The site on this DUF4314 domain-containing protein from the Parcubacteria group posed a problem of mixed chemistry. Its strands offered backbone hydrogen bonds, aromatic and aliphatic side chains offered surfaces to pack against, and charged groups lay among them. A 93-residue minibinder had to accommodate all of these at once.

Target: MPTFLSDVPWEKLRVGQKVRSVLGNIGIITKLFMDRGEPTIEIRWEGIEHSSVIYHYWGEHIIFEEKL

Starting binder: SSVSIRSLVIVVLGAKNGVAEILVEADRPASAEDIRRVLERAGLEVISAKLRRRGPRPYYNVFLRVRSIDELYEVAERKRRSGRHLHFRQAPQ

Co-folded model of the target and the binder:
């Protein structure tokens, strides 16, 4: 059973960890920061020029590829 | 009335096999069908749209038929002049 990014405790997330979109695109966490009090994640997706910036809780559709 | 949304914030999660996955946040409450209509009026082909979180700034998971990710950015640029804005939430490399 896959682990979703939103299910990983914020304090366990690290820059460099691998994620996967539902479509199978591979992403790498490139930044972790607080945006107006909200845990926020920057992800660089394979083959895409710009990184995506999402709130941690938006990660319910993003697979966490690392073992905890 | 129909749709009162003035702007959508879009985060791209990637594209594969002519399908793009995006997350969308609206600036006010709206149904998934309202989001589909806004995106279709902007020239995007919506495969599905699903409300993920209700509230004053709801968000949705949306799948689009696209030729490339660049198509999405071109649509956003075109719509800037119409008063309805598609804003991509991204950072430079």
């Amino acid at each position: 059973m896959p682990t979703f990014l939103s299910d990983v405790p914020w304090e366990k997330l690290r820059v460099g960890q691998k994620v996967r979109s539902v479509l199978g695109n591979i992403g790498i966490i490139t930044k972790l920061f607080m945006d107006r009090g909200e845990p926020t994640i920057e992800i660089r997706w394979e083959g895409i020029e710009h990184s995506s910036v999402i709130y941690h809780y938006w990660g319910e559709h993003i697979i966490f590829e690392e073992k905890l | 009335s129909s749709v009162s949304i003035r702007s959508l914030v879009i985060v791209v999660l990637g594209a594969k096999n002519g399908v793009a996955e995006i997350l969308v946040e609206a600036d006010r409450p709206a149904s998934a069908e309202d989001i589909r209509r806004v995106l279709e009026r902007a020239g995007l082909e919506v495969i599905s749209a699903k409300l993920r979180r209700r509230g004053p700034r709801p968000y949705y998971n949306v799948f689009l038929r696209v030729r490339s990710i660049d198509e999405l950015y071109e649509v956003a640029e075109r719509k800037r002049r119409s008063g309805r804005h598609l804003h991509f939430r991204q950072a430079p490399q």

All structures and outcomes here were computational predictions, untested by experiment.

Entry for I69L, binder against the target: a large predicted improvement on the starting design. Ile69, in the binder's second helix, had made no lasting contact, whereas leucine packed against the target's loop residue Ile48. Moving the side-chain branch outward probably let it reach this hydrophobic partner. The mutant became the current lead.

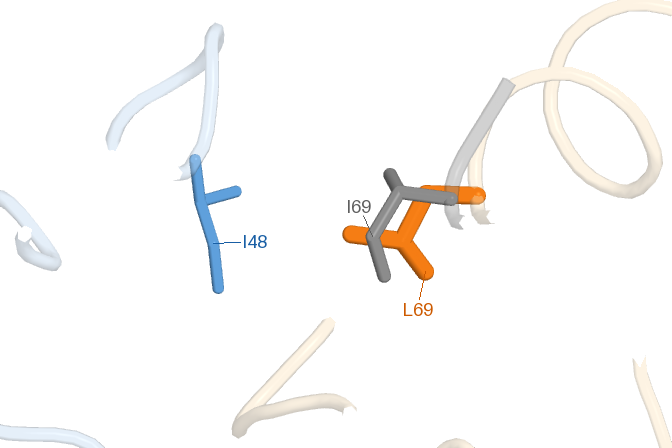
I69L beside target Ile48, with the old side chain gray, the new one orange and target residues blue. The close-ups each come from a single predicted structure, whose polar contacts are dashed; the discussion ignores those that don't recur across predictions.

Against the target, the Y59L form was predicted to perform far worse than the current lead. Tyr59, on the binder's fourth strand, had rested against target Tyr57 and Trp58 and hydrogen-bonded to Glu60. Leucine offered neither a ring nor a hydroxyl, and the mutant could not be placed reliably.

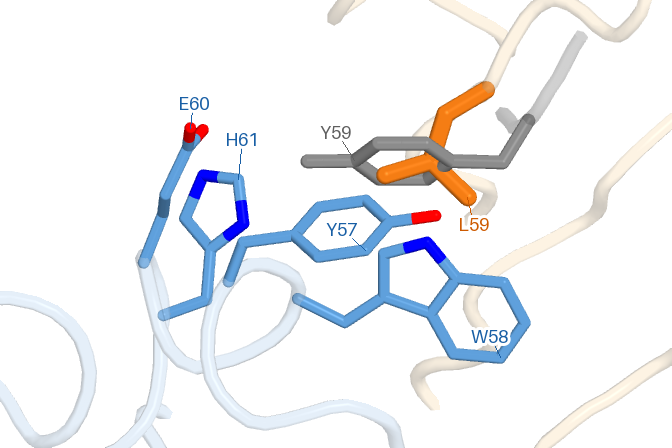
Y59L with target Tyr57, Trp58, Glu60 and His61.

L23Q+Y59F+Q93I sharply weakened predicted affinity, leaving no trustworthy binding arrangement. The binder's second-strand Leu23 had packed on target Trp58 and His61, and its terminal Gln93 had lain against Arg44 and Glu49 while hydrogen-bonding to the Ile48 backbone. Binder Tyr59 also lost its hydroxyl. Any of these changes could have been responsible.

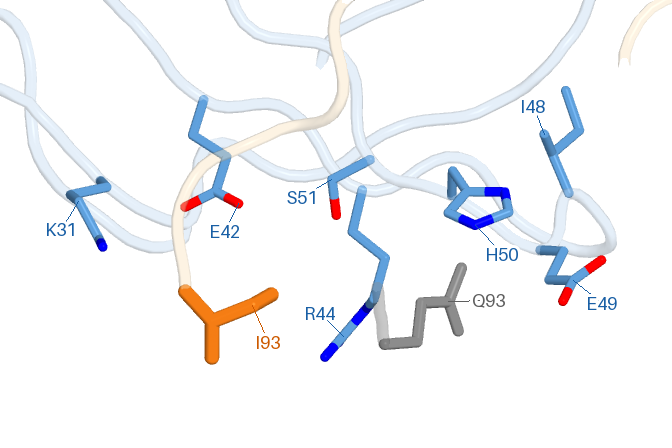
Q93I, overlaid on the earlier pose, near target Arg44, Ile48 and Glu49.

With Y59Q applied to the binder, computed binding went down steeply, and no convincing complex emerged. Glutamine could in principle still hydrogen-bond to target Glu60, but it had no aromatic face for Tyr57 and Trp58. Polarity alone appeared insufficient.

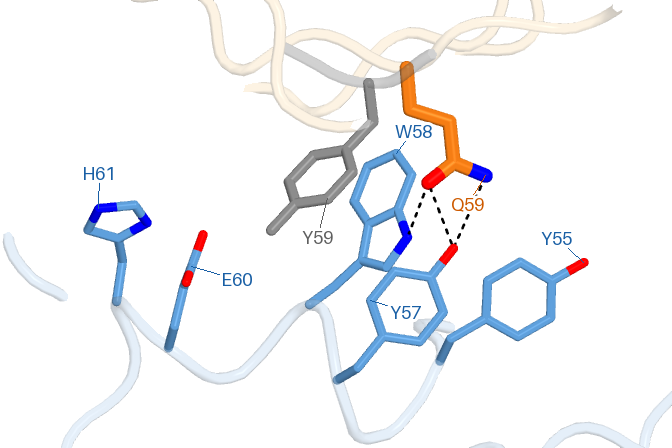
Y59Q with target Tyr57, Trp58, Glu60 and His61.

In the presence of L13N, modelled binding appeared greatly diminished. Leu13, on the binder's first strand, had packed against target Ile62, and with asparagine the binder's position became uncertain. A polar amide was presumably a poor partner for that hydrocarbon surface.

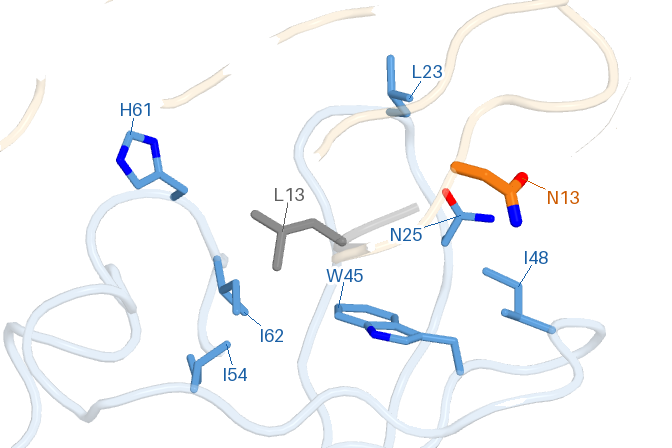
L13N, overlaid on the earlier pose, near target Trp45, Ile54 and Ile62.

It seemed that R52Q+F63R+P92F, placed in the current lead, was strongly unfavorable to predicted binding. The binder's third-strand Arg52 had formed a salt bridge with target Glu60 and leaned on His61, fourth-strand Phe63 had packed on target Leu23, and Pro92 in the tail had grazed His50. The mutant had no dependable pose, so the effects of removing a charge, putting one beside a leucine and enlarging the tail could not be separated.

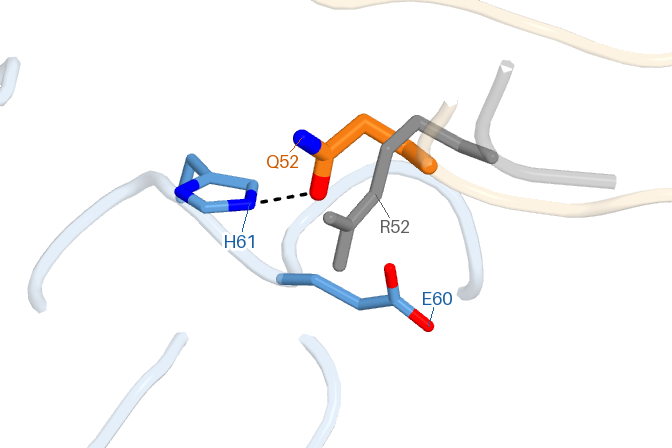
R52Q with target Glu60 and His61.

Entry for V11Y: a large predicted regression from the current lead. Val11, on the binder's first strand, had fitted against target Ser52, Ile54 and Trp58. Tyrosine gave no credible complex, possibly because its ring was too large for that space.

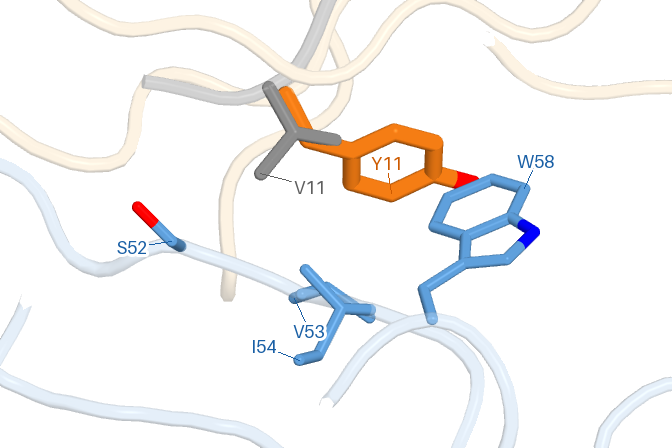
V11Y with target Ser52, Val53, Ile54 and Trp58.

The A15S form was predicted to perform far worse than the current lead. The backbone of Ala15, on the binder's first strand, had hydrogen-bonded to target Asn25, while serine only brushed Asn25 and target Leu23. The added hydroxyl may have disturbed a close backbone approach.

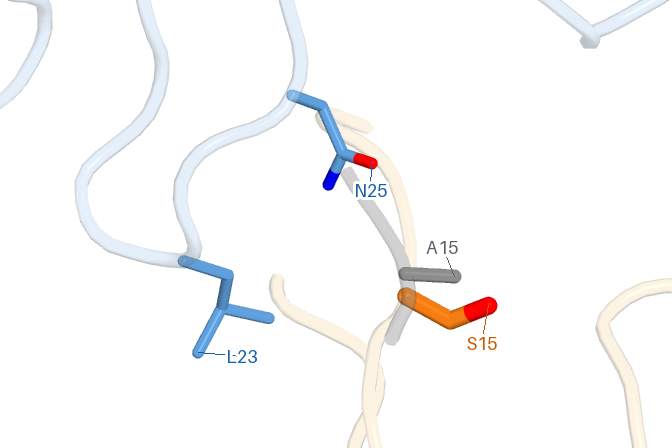
A15S with target Leu23 and Asn25.

Y73D weakened predicted affinity. Tyr73, in the binder's second helix, had lightly touched target Ile48 and His50. Aspartate gained a hydrogen bond to His50, but elsewhere binder Arg89 lost its backbone pairing with target Val53. The new bond evidently did not pay for replacing a ring with a charge.

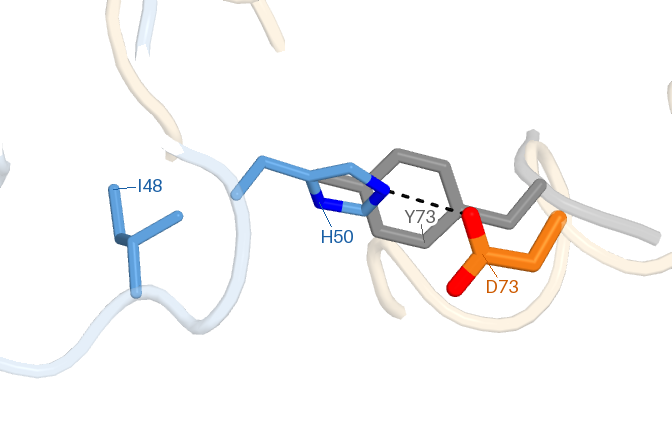
Y73D with target Ile48 and His50.

With R89Q applied, computed binding fell a long way. Arg89, in the binder's tail, had formed a salt bridge with target Asp35, packed on Val53 and Tyr55, and hydrogen-bonded to both. Glutamine still packed on Val53 and bonded to its backbone, but lost Asp35 and Tyr55. Arginine's charge and reach both seemed to matter.

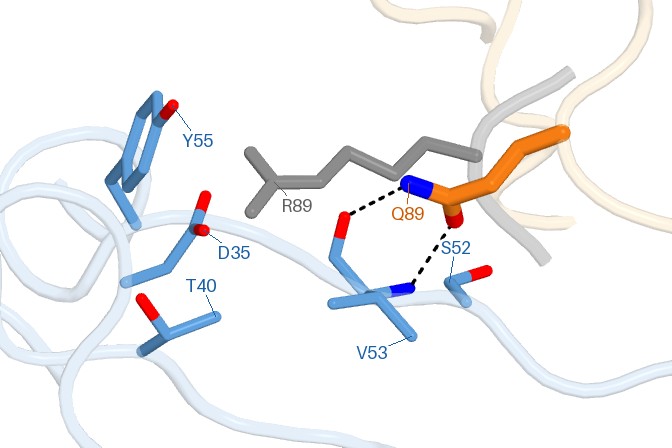
R89Q with target Asp35, Val53 and Tyr55.

In the presence of G14M+A20Y+Q93M, modelled binding appeared much diminished. Replacing the binder's first-strand Gly14 turned faint contacts into packing on target Ser21, Leu23, Asn25, Trp45 and Ile48. However, tyrosine at second-strand position 20 found no steady partner, Met93 merely skimmed target Arg44, and binder Leu69 left Ile48. The extra bulk may have displaced useful contacts, though no edit could be singled out.

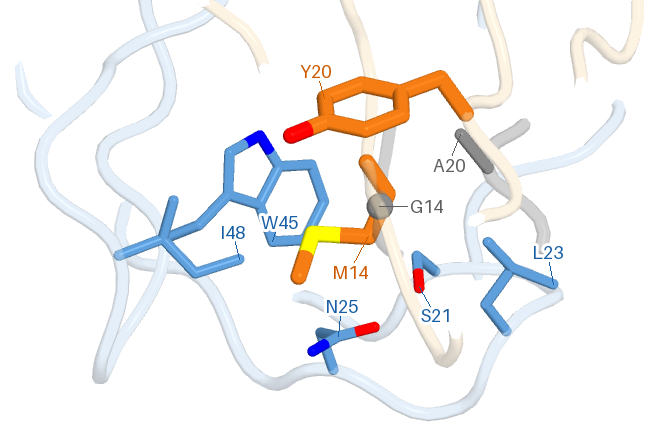
G14M+A20Y with target Ser21, Leu23, Asn25, Trp45 and Ile48.

F63M seemed favorable to predicted binding. Binder Phe63 had packed on target Leu23, whereas methionine only grazed Val22. Meanwhile, binder Arg89 gained packing on target Trp58 and a hydrogen bond to the Val53 backbone. The local contacts did not explain the gain, although a flexible side chain may have let the binder settle differently. This mutant became the current lead.

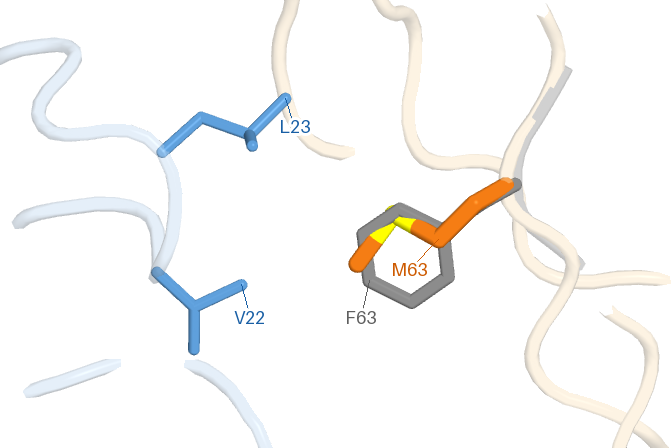
F63M with target Val22 and Leu23.

Entry for Q93M: a large predicted regression. The binder's terminal glutamine had rested on target Glu49, while methionine held no steady contact, and binder Glu21 lost a hydrogen bond to His61. A polar end may have suited this charged patch better, but so small a contact hardly explained the size of the drop.

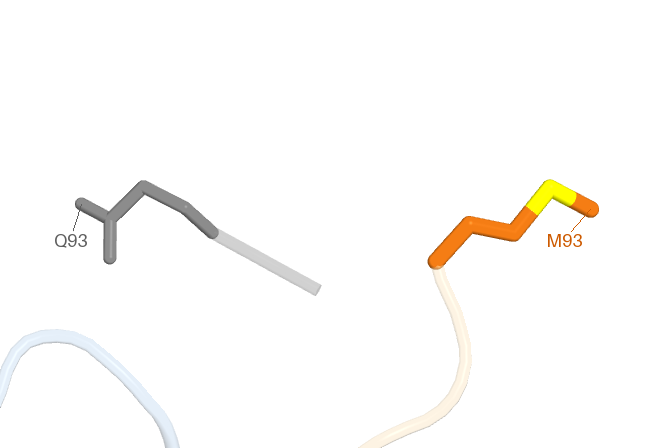
Q93M, with the old binder overlaid on the new pose and no target residue near enough to draw.

The V3A+I10L+R52H form was predicted to perform better than the current lead, and replaced it. Binder positions 3, in a loop, and 10, on the first strand, had no lasting target contact before or after. Position 52 traded its salt bridge with target Glu60 for packing on His61. Elsewhere, binder Leu13, Leu23 and Pro56 gained packing on target Ile62, His61 and Tyr57, respectively. The salt bridge was apparently dispensable, but the credit could not be divided among the edits.

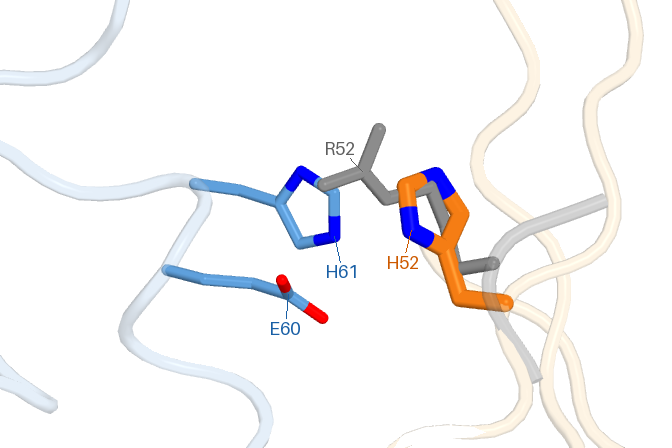
R52H with target Glu60 and His61.

R54M left predicted affinity about as it was, and was not kept. Arg54, in a binder loop, had just grazed target Tyr57 and Glu60, and methionine still grazed Tyr57. This peripheral charge seemed to contribute little.

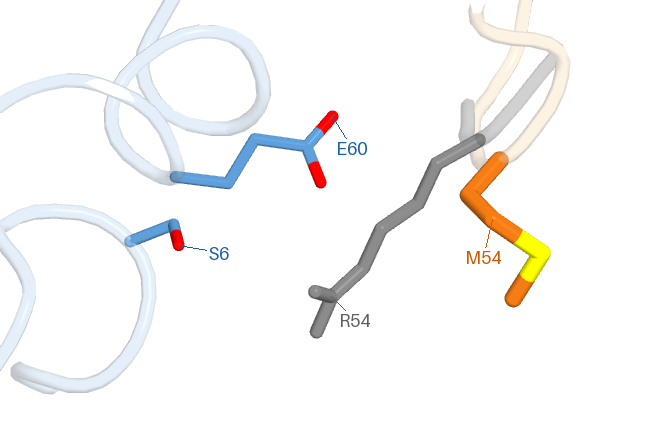
R54M with target Ser6 and Glu60.

When Y59L was applied to the current lead, computed binding again dropped steeply. Binder Tyr59 had by then been packing on target Tyr57, Trp58 and His61 and hydrogen-bonding to Glu60 and His61. Leucine produced no reliable complex, so the intervening edits had apparently not eased the dependence on tyrosine.

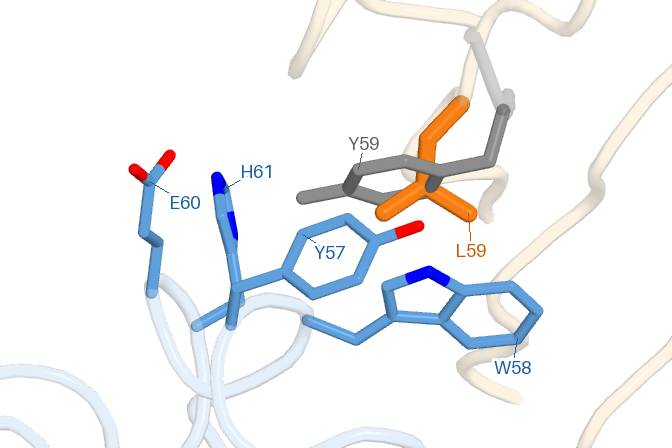
Y59L with target Tyr57, Trp58, Glu60 and His61.

The best design overall carried V3A+I10L+R52H+F63M+I69L. It was predicted to bind far better than the starting design, with a confidently modelled interface.

Final binder: SSASIRSLVLVVLGAKNGVAEILVEADRPASAEDIRRVLERAGLEVISAKLHRRGPRPYYNVMLRVRSLDELYEVAERKRRSGRHLHFRQAPQ

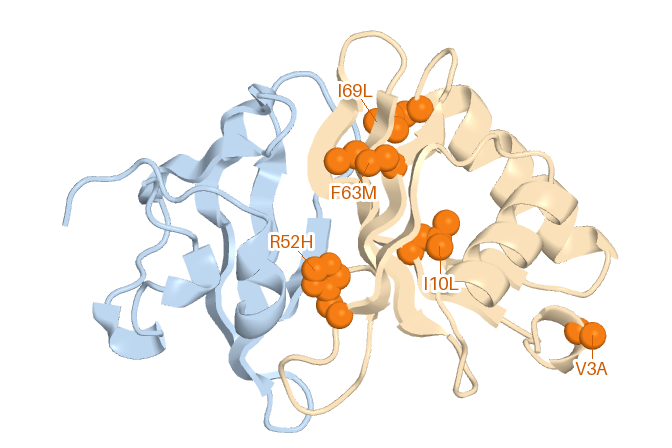
The final complex, with the target pale blue, the binder pale orange and the side chains that differ from the start as orange spheres.

The predictions favored a binder with tyrosine at position 59, presenting a ring and a hydroxyl to the target's Tyr57, Trp58, Glu60 and His61, and arginine at 89, reaching Asp35 and Tyr55. On the binder's first strand they favored a compact valine at 11 against target Trp58, a hydrophobic leucine at 13 against Ile62, and alanine at 15, whose backbone bonded to Asn25. Leucine at binder position 69 suited target Ile48, methionine was preferred to phenylalanine at 63, and tyrosine to aspartate at 73. Histidine at 52 was supported only in combination with other edits.

The changes to avoid, by these predictions, were removing the ring at binder position 59 or the charge at 89, adding bulk at 11, introducing polar groups at 13 or 15, and replacing the terminal glutamine with methionine. Extra contacts did not reliably help when established ones were lost along the way.